A binder for this site on the phage terminase small subunit (P27 family) of Bradyrhizobium quebecense faces mixed chemistry. The mostly helical surface combines aromatic and aliphatic side chains with acidic and basic ones, so covering its nonpolar parts risks cutting charged groups off from water.

Target sequence: MTEHPVGNPPDHLSAETRVWWKQIAEHFDFEAYQRRVLQACAEAWDRKEQARLALVQYGLTYEDAKGMVRARPEIMIERDSRTAYLRAMRELDLEKAPPPNLRKTWEGEQPWEGQDT

The starting design was a 78-residue minibinder: GKPLRPLTPEMRERIRAILRIQLPNNPSLITDDLIEAVYYRAQQIFNDWDDDGEDFDDIGFLELYFYVYEAYQEIKNQ

The predicted pose of the binder on its target:
């Protein structure tokens, strides 16, 4: 059964997140289970950005129907999402301590072809 | 916050390589001044969010990539 290449990001990610996914996949060849961790990282990044943009647009607080000033839930969503993507990034970095992602480059295509010209 | 560590030659080249990946159509923007500004801002972001006591100059490529990305977005919007 053919595994999906890591270079093709899930369609549900934001356009910006699909761009950096492709940038990272150019330099790292992840195994299938590492792809799941990368997807969790990307989804956390999207939640973080959605929360950040909401806070830029609407501020940190709102006034409820009774006139009470309340903190927007996006404050905690942004913090929690940053923690989630940090944990996912550090899990992937442990897998890269020797240059493991170069094995797909070395297995599939010779990297010296086309250089120097 | 924590005192900022000075930029080392090794980190300069790591950040230059990352910025080349992030700015594939604008390599002329990647000056020594930008690399230095990105280094210090990325370090501040790392210092704010690291709770494991890691050394910023020793973090892995993916983690550094994201701090550089965030630092650059902030710098370009100033």
């Amino acid at each position: 059964m053919t595994e999906h290449p890591v270079g093709n990001p899930p369609d549900h990610l934001s356009a910006e997140t699909r761009v950096w996914w492709k940038q990272i996949a150019e330099h790292f060849d992840f195994e299938a289970y590492q792809r799941r961790v990368l997807q969790a990282c990307a989804e956390a990044w999207d939640r973080k950005e959605q929360a950040r943009l909401a806070l830029v647009q609407y501020g940190l607080t709102y006034e409820d129907a009774k006139g009470m000033v309340r903190a927007r839930p996006e404050i905690m969503i942004e913090r929690d999402s940053r923690t989630a993507y940090l944990r996912a990034m550090r899990e992937l970095d442990l897998e890269k301590a020797p240059p493991p992602n170069l094995r797909k480059t070395w297995e599939g295509e010779q990297p010296w072809e086309g250089q120097d010209t | 916050g924590k005192p900022l560590r000075p930029l080392t030659p090794e980190m300069r080249e790591r950040i230059r390589a990352i910025l080349r990946i992030q700015l594939p159509n604008n390599p002329s923007l990647i000056t020594d001044d930008l690399i230095e500004a990105v280094y210090y801002r990325a370090q501040q972001i790392f210092n704010d969010w690291d709770d494991d006591g890691e050394d910023f100059d020793d973090i892995g490529f993916l983690e550094l990539y994201f701090y550089v990305y965030e630092a650059y977005q902030e710098i370009k919007n100033q």

All structures and outcomes described here came from computation, and none was measured experimentally.

## Y65L

Tyr65, on binder helix 3, lay against target Trp20 and Ile24 and hydrogen-bonded to Gln23. Leucine was predicted to be damaging and was dropped. The mutant could not be placed reliably, but leucine lacks both the ring and the hydroxyl that probably suited this partly polar patch.

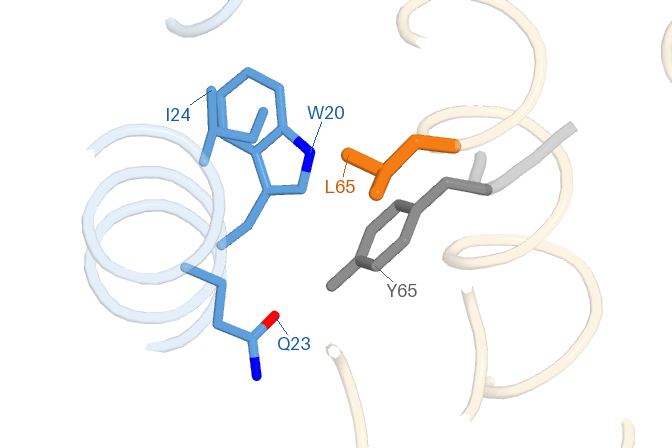
Y65L beside target Trp20, Gln23 and Ile24, with the old side chain gray, the new one orange and target residues blue. Only one of the repeated predictions is pictured each time, with dashes for its possible hydrogen bonds; the text goes by what most predictions agree on, which may be fewer bonds.

## L62H

Leu62, also on binder helix 3, touched target Ile24 and Leu92. With histidine, predicted affinity was lower than for the starting design. No dependable binding geometry emerged, though a polar ring plausibly fitted poorly between aliphatic side chains.

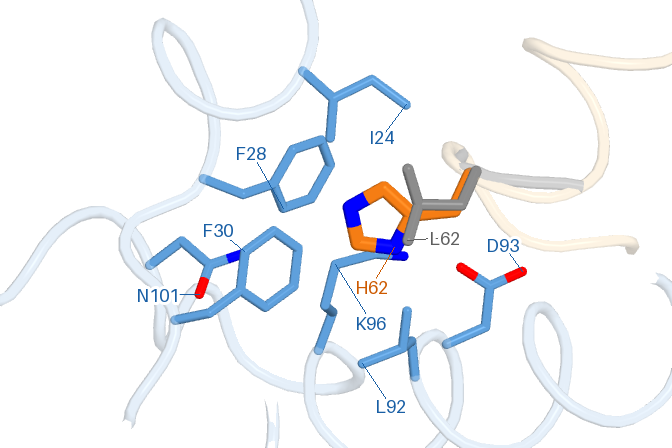
L62H laid onto the earlier pose, near target Ile24, Phe28, Phe30 and Leu92.

## L62E

The same leucine next became glutamate. This mutant came out behind in the prediction, so Leu62 stayed. Its placement was again uncertain, and the cost of burying a charge beside target Ile24 and Leu92 is a likely explanation.

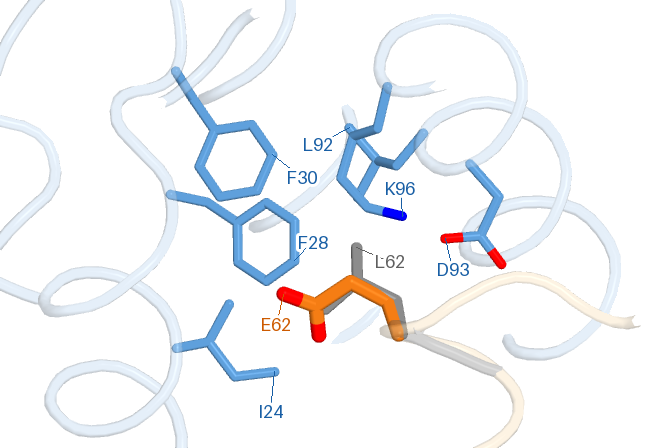
L62E laid onto the earlier pose, near target Ile24, Leu92 and Asp93.

## F66H

Binder Phe66 rested on target Trp20, Trp45 and Met89. Histidine was predicted to boost binding greatly, giving the best design so far. In a shifted pose, His66 kept Trp45 and Met89 and hydrogen-bonded to target Tyr85, which binder Trp49 now touched too. A ring able to both pack and hydrogen-bond may have outweighed the losses, which included binder Glu70's salt bridge to target Lys48.

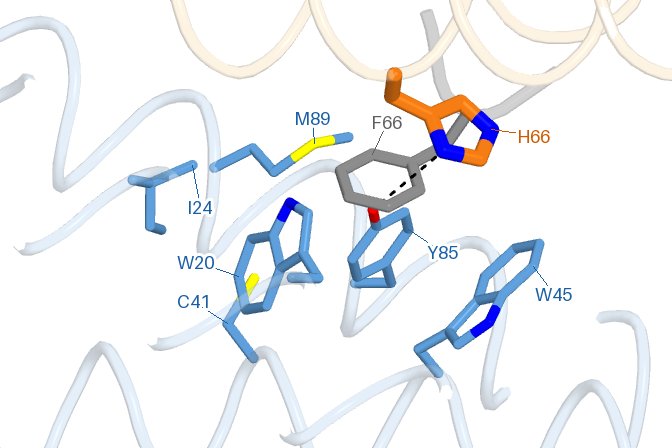
F66H among target Trp20, Trp45, Tyr85 and Met89.

## L62F

In the F66H design, binder Leu62 contacted target Ile24, Met89 and Leu92. Phenylalanine was predicted to be severely damaging and was not kept. The binder moved, and the ring met target Phe30, Leu92 and Asp93, suggesting that it was too bulky for leucine's place.

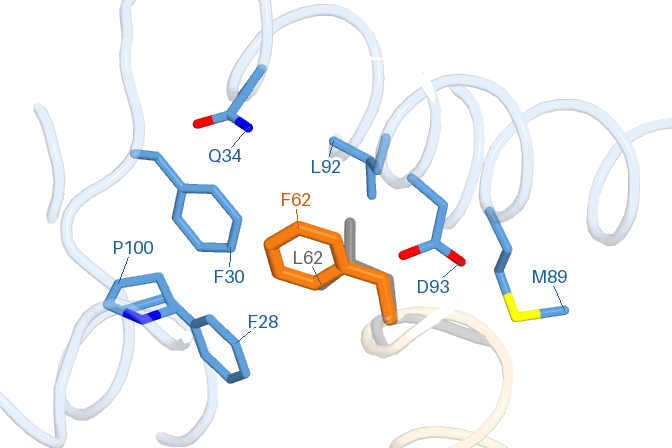
L62F near target Phe30, Met89, Leu92 and Asp93, with the old binder laid onto the new pose.

## F61Y

Binder Phe61 touched target Phe28 and made a backbone hydrogen bond to Asp93. Tyrosine was predicted to be advantageous and was carried forward with F66H. It preserved both contacts and reached target Pro99 and Pro100, while binder Asp48 gained a salt bridge to target Arg82. Aromatic rings pack well against proline, which may explain the gain.

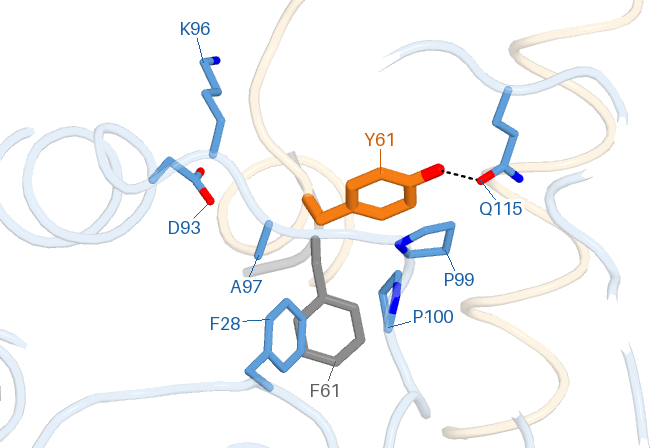
F61Y with target Phe28, Asp93, Pro99 and Pro100.

## E10D

Glu10, on binder helix 1, had no lasting contact with the target. Aspartate was predicted to be tolerated, without clear benefit, and was not adopted. It found no steady partner either, which probably explains the indifference.

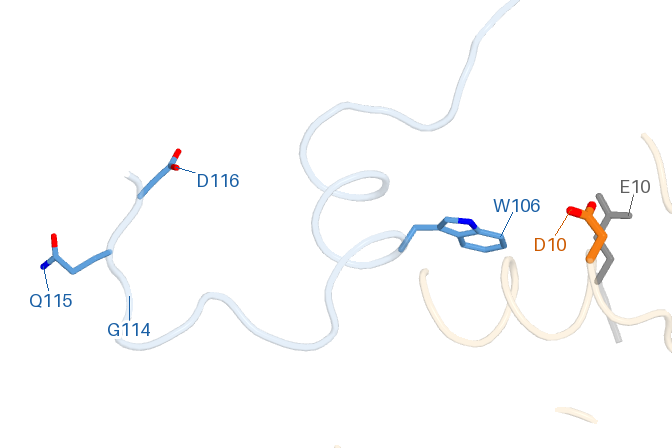
E10D with target Trp106, Gln115 and Asp116.

## Y67F

Binder Tyr67 only grazed target Leu86 and Arg90. Removing its hydroxyl was predicted to diminish binding sharply. Phe67 settled against Leu86 in an altered pose, and the salt bridges from binder Asp48 and Asp51 to target Arg82 and Arg87 disappeared. Tyrosine's sparse contacts did not explain so large an effect.

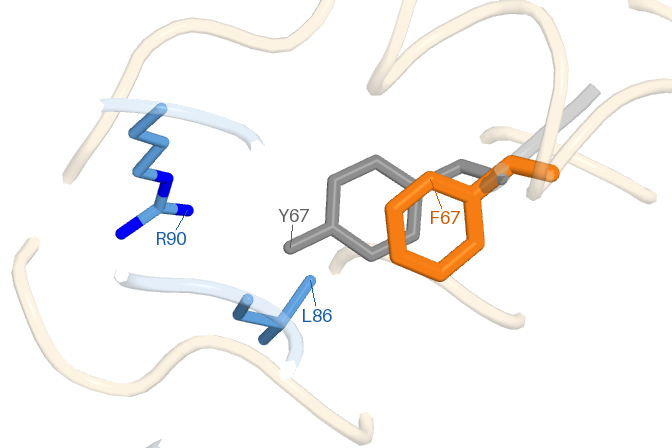
Y67F beside target Leu86 and Arg90.

## Y67M

The same lightly engaged tyrosine was replaced with flexible methionine. Predicted affinity was much lower, and Tyr67 remained. Met67 lay against target Trp45, the binder shifted, and the same salt bridges broke. Tyrosine may have helped set the orientation of helix 3.

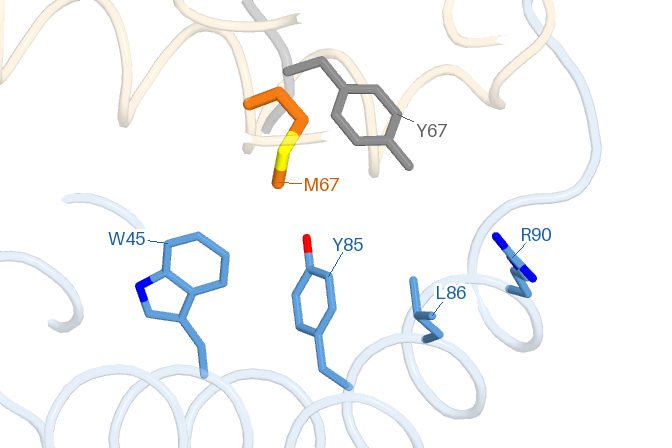
Y67M with target Trp45, Tyr85, Leu86 and Arg90.

## E70L

In the best design so far, binder Glu70 just brushed target Trp45. The leucine mutant came out far behind in the prediction and was discarded. Leu70 did pack against Trp45, but the pose changed, costing the salt bridges to target Arg82 and Arg87 and a contact with Leu86. The new packing apparently did not repay the rearrangement.

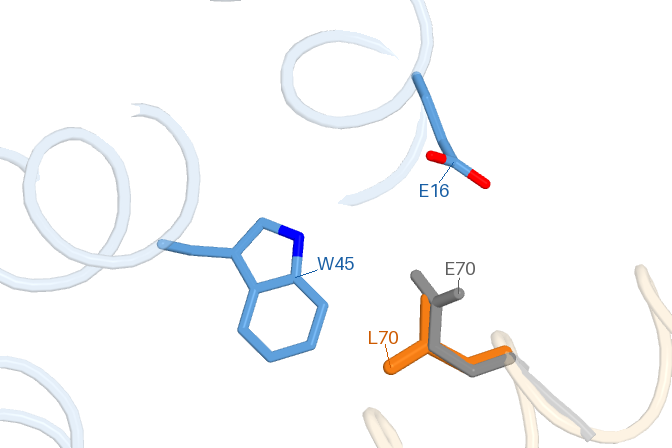
E70L near target Glu16 and Trp45, with the old binder laid onto the new pose.

## S28E/E54D

Both replacements lay in binder loops, where Ser28 had no steady target partner and Glu54 leaned on target Arg90. The pair was predicted to be strongly damaging, and neither was kept. Glu28 remained unengaged, Asp54 formed a salt bridge with Arg90, and binder Asp48 lost its bridge to target Arg82. This exchange did not account for the drop, and neither replacement could be blamed alone.

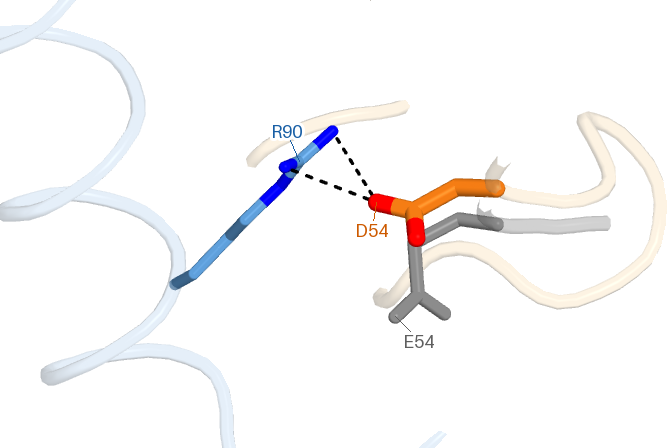
E54D beside target Arg90.

## Y69F/E70V

Binder Tyr69 and Glu70 made only glancing contact with target Glu16 and Trp45, respectively. This mutant came out ahead in the prediction, and both replacements joined F61Y/F66H. The binder repositioned, with Phe69 against target Glu16, Val19, Trp20 and Gln23, and Val70 against Trp45. Broader nonpolar packing probably helped, although neither replacement was tested alone. The salt bridges to target Arg82 and Arg87 vanished here too, so their loss by itself could not explain the earlier setbacks.

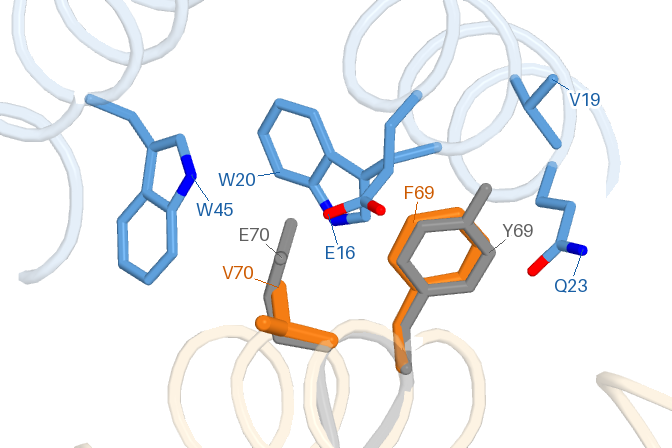
Y69F/E70V with target Glu16, Val19, Trp20, Gln23 and Trp45, the old binder laid onto the new pose.

## L62F/H66L

Binder Leu62 now sat among target Ile24, Phe28, Phe30, Met89 and Leu92, while binder His66 touched target Trp20, Trp45, Tyr85 and Met89. Replacing both was predicted to diminish binding greatly, and the mutant was set aside. In a changed pose, Phe62 lost Ile24 and Met89, and Leu66 retained only Met89, with no hydrogen bond to Tyr85. Both losses may have contributed.

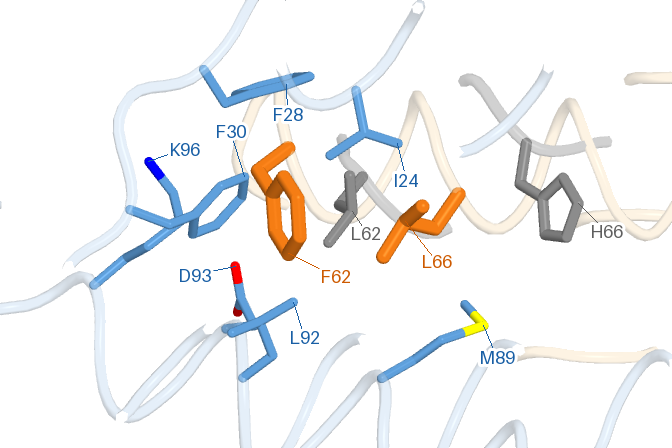
L62F/H66L with target Ile24, Phe28, Phe30, Met89 and Leu92.

## L62F with Phe69 and Val70 present

Binder Leu62, in that same hydrophobic pocket, was then replaced alone. Predicted affinity was lower than for the best design so far, so leucine stayed. Phe62 reached target Asp93 and Pro99 but left Ile24 and Met89, again suggesting a poor fit. New contacts from binder Glu10 and Arg14 to target Lys96 did not compensate.

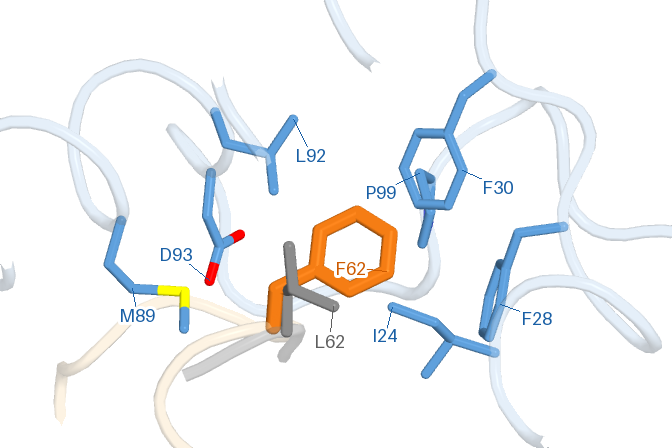
L62F among target Ile24, Phe28, Phe30, Met89, Leu92, Asp93 and Pro99.

## D51G

Asp51, in a binder loop, skimmed target Arg82, Thr83 and Leu86. Glycine left predicted affinity essentially unchanged and was not adopted. Gly51 made no steady contact, binder Asp52 lost its salt bridge to target Arg90, and binder Asp50 gained packing against Leu86. The Asp51 side chain seemed dispensable in this pose.

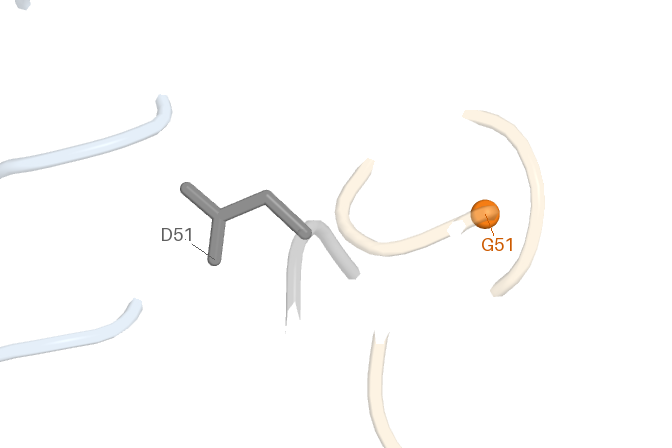
D51G with the old binder laid onto the new pose and no target residue near enough to draw.

## D52E/Y65E

Binder Asp52 formed a salt bridge with target Arg90, while binder Tyr65 covered target Trp20, Ile24 and Phe28 and hydrogen-bonded to Gln23. Together the replacements were predicted to be highly damaging and were rejected. Glu52 scarcely reached Arg90, and Glu65 hydrogen-bonded to target Trp20 and Trp106 in a displaced pose. Losing the aromatic ring is a plausible cause, consistent with Y65L, but its share was not isolated.

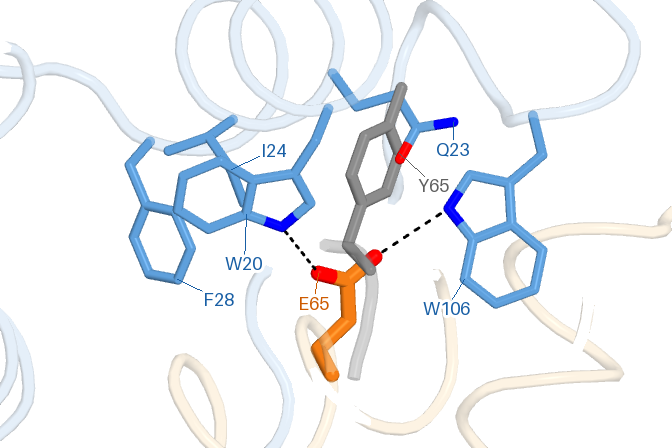
Y65E with target Trp20, Gln23, Ile24, Phe28 and Trp106.

## What the predictions favored

The best design overall carried F61Y/F66H/Y69F/E70V and came out far ahead of the starting design in the prediction, with a confidently modelled interface.

Final sequence: GKPLRPLTPEMRERIRAILRIQLPNNPSLITDDLIEAVYYRAQQIFNDWDDDGEDFDDIGYLELYHYVFVAYQEIKNQ

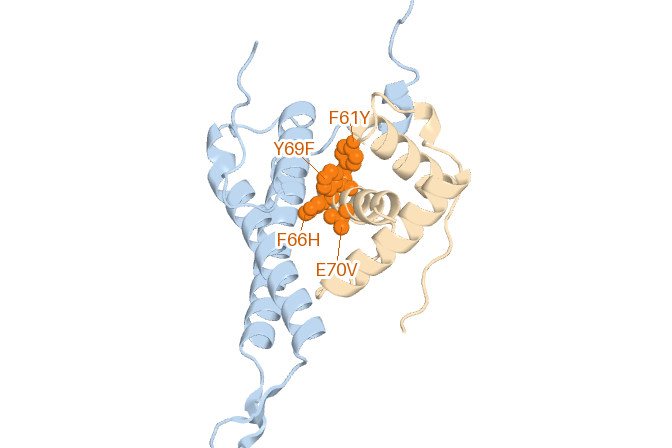
The final complex, with the target pale blue, the binder pale orange and side chains that differ from the start as orange spheres.

Binder helix 3 carried most of the interface. The predictions favored leucine at 62 for the pocket around target Ile24 and Leu92, tyrosine at 65 against target Trp20 and Gln23, and histidine at 66 to pack and hydrogen-bond with target Tyr85. They also preferred tyrosines at 61 and 67, and the nonpolar pair Phe69 and Val70 against target Trp20 and Trp45. Elsewhere, binder Trp49, which was never varied, packed against target Trp45, Lys48, Arg82 and Tyr85, while binder Asp50 and Asp52 paired with target Arg90.

The predictions disfavored polar, charged or bulkier side chains at binder position 62, loss of the ring at 65, phenylalanine or methionine at 67, and leucine introduced alone at 70. Added hydrophobicity was not favored in itself, and seemed to help only where its shape matched the target surface.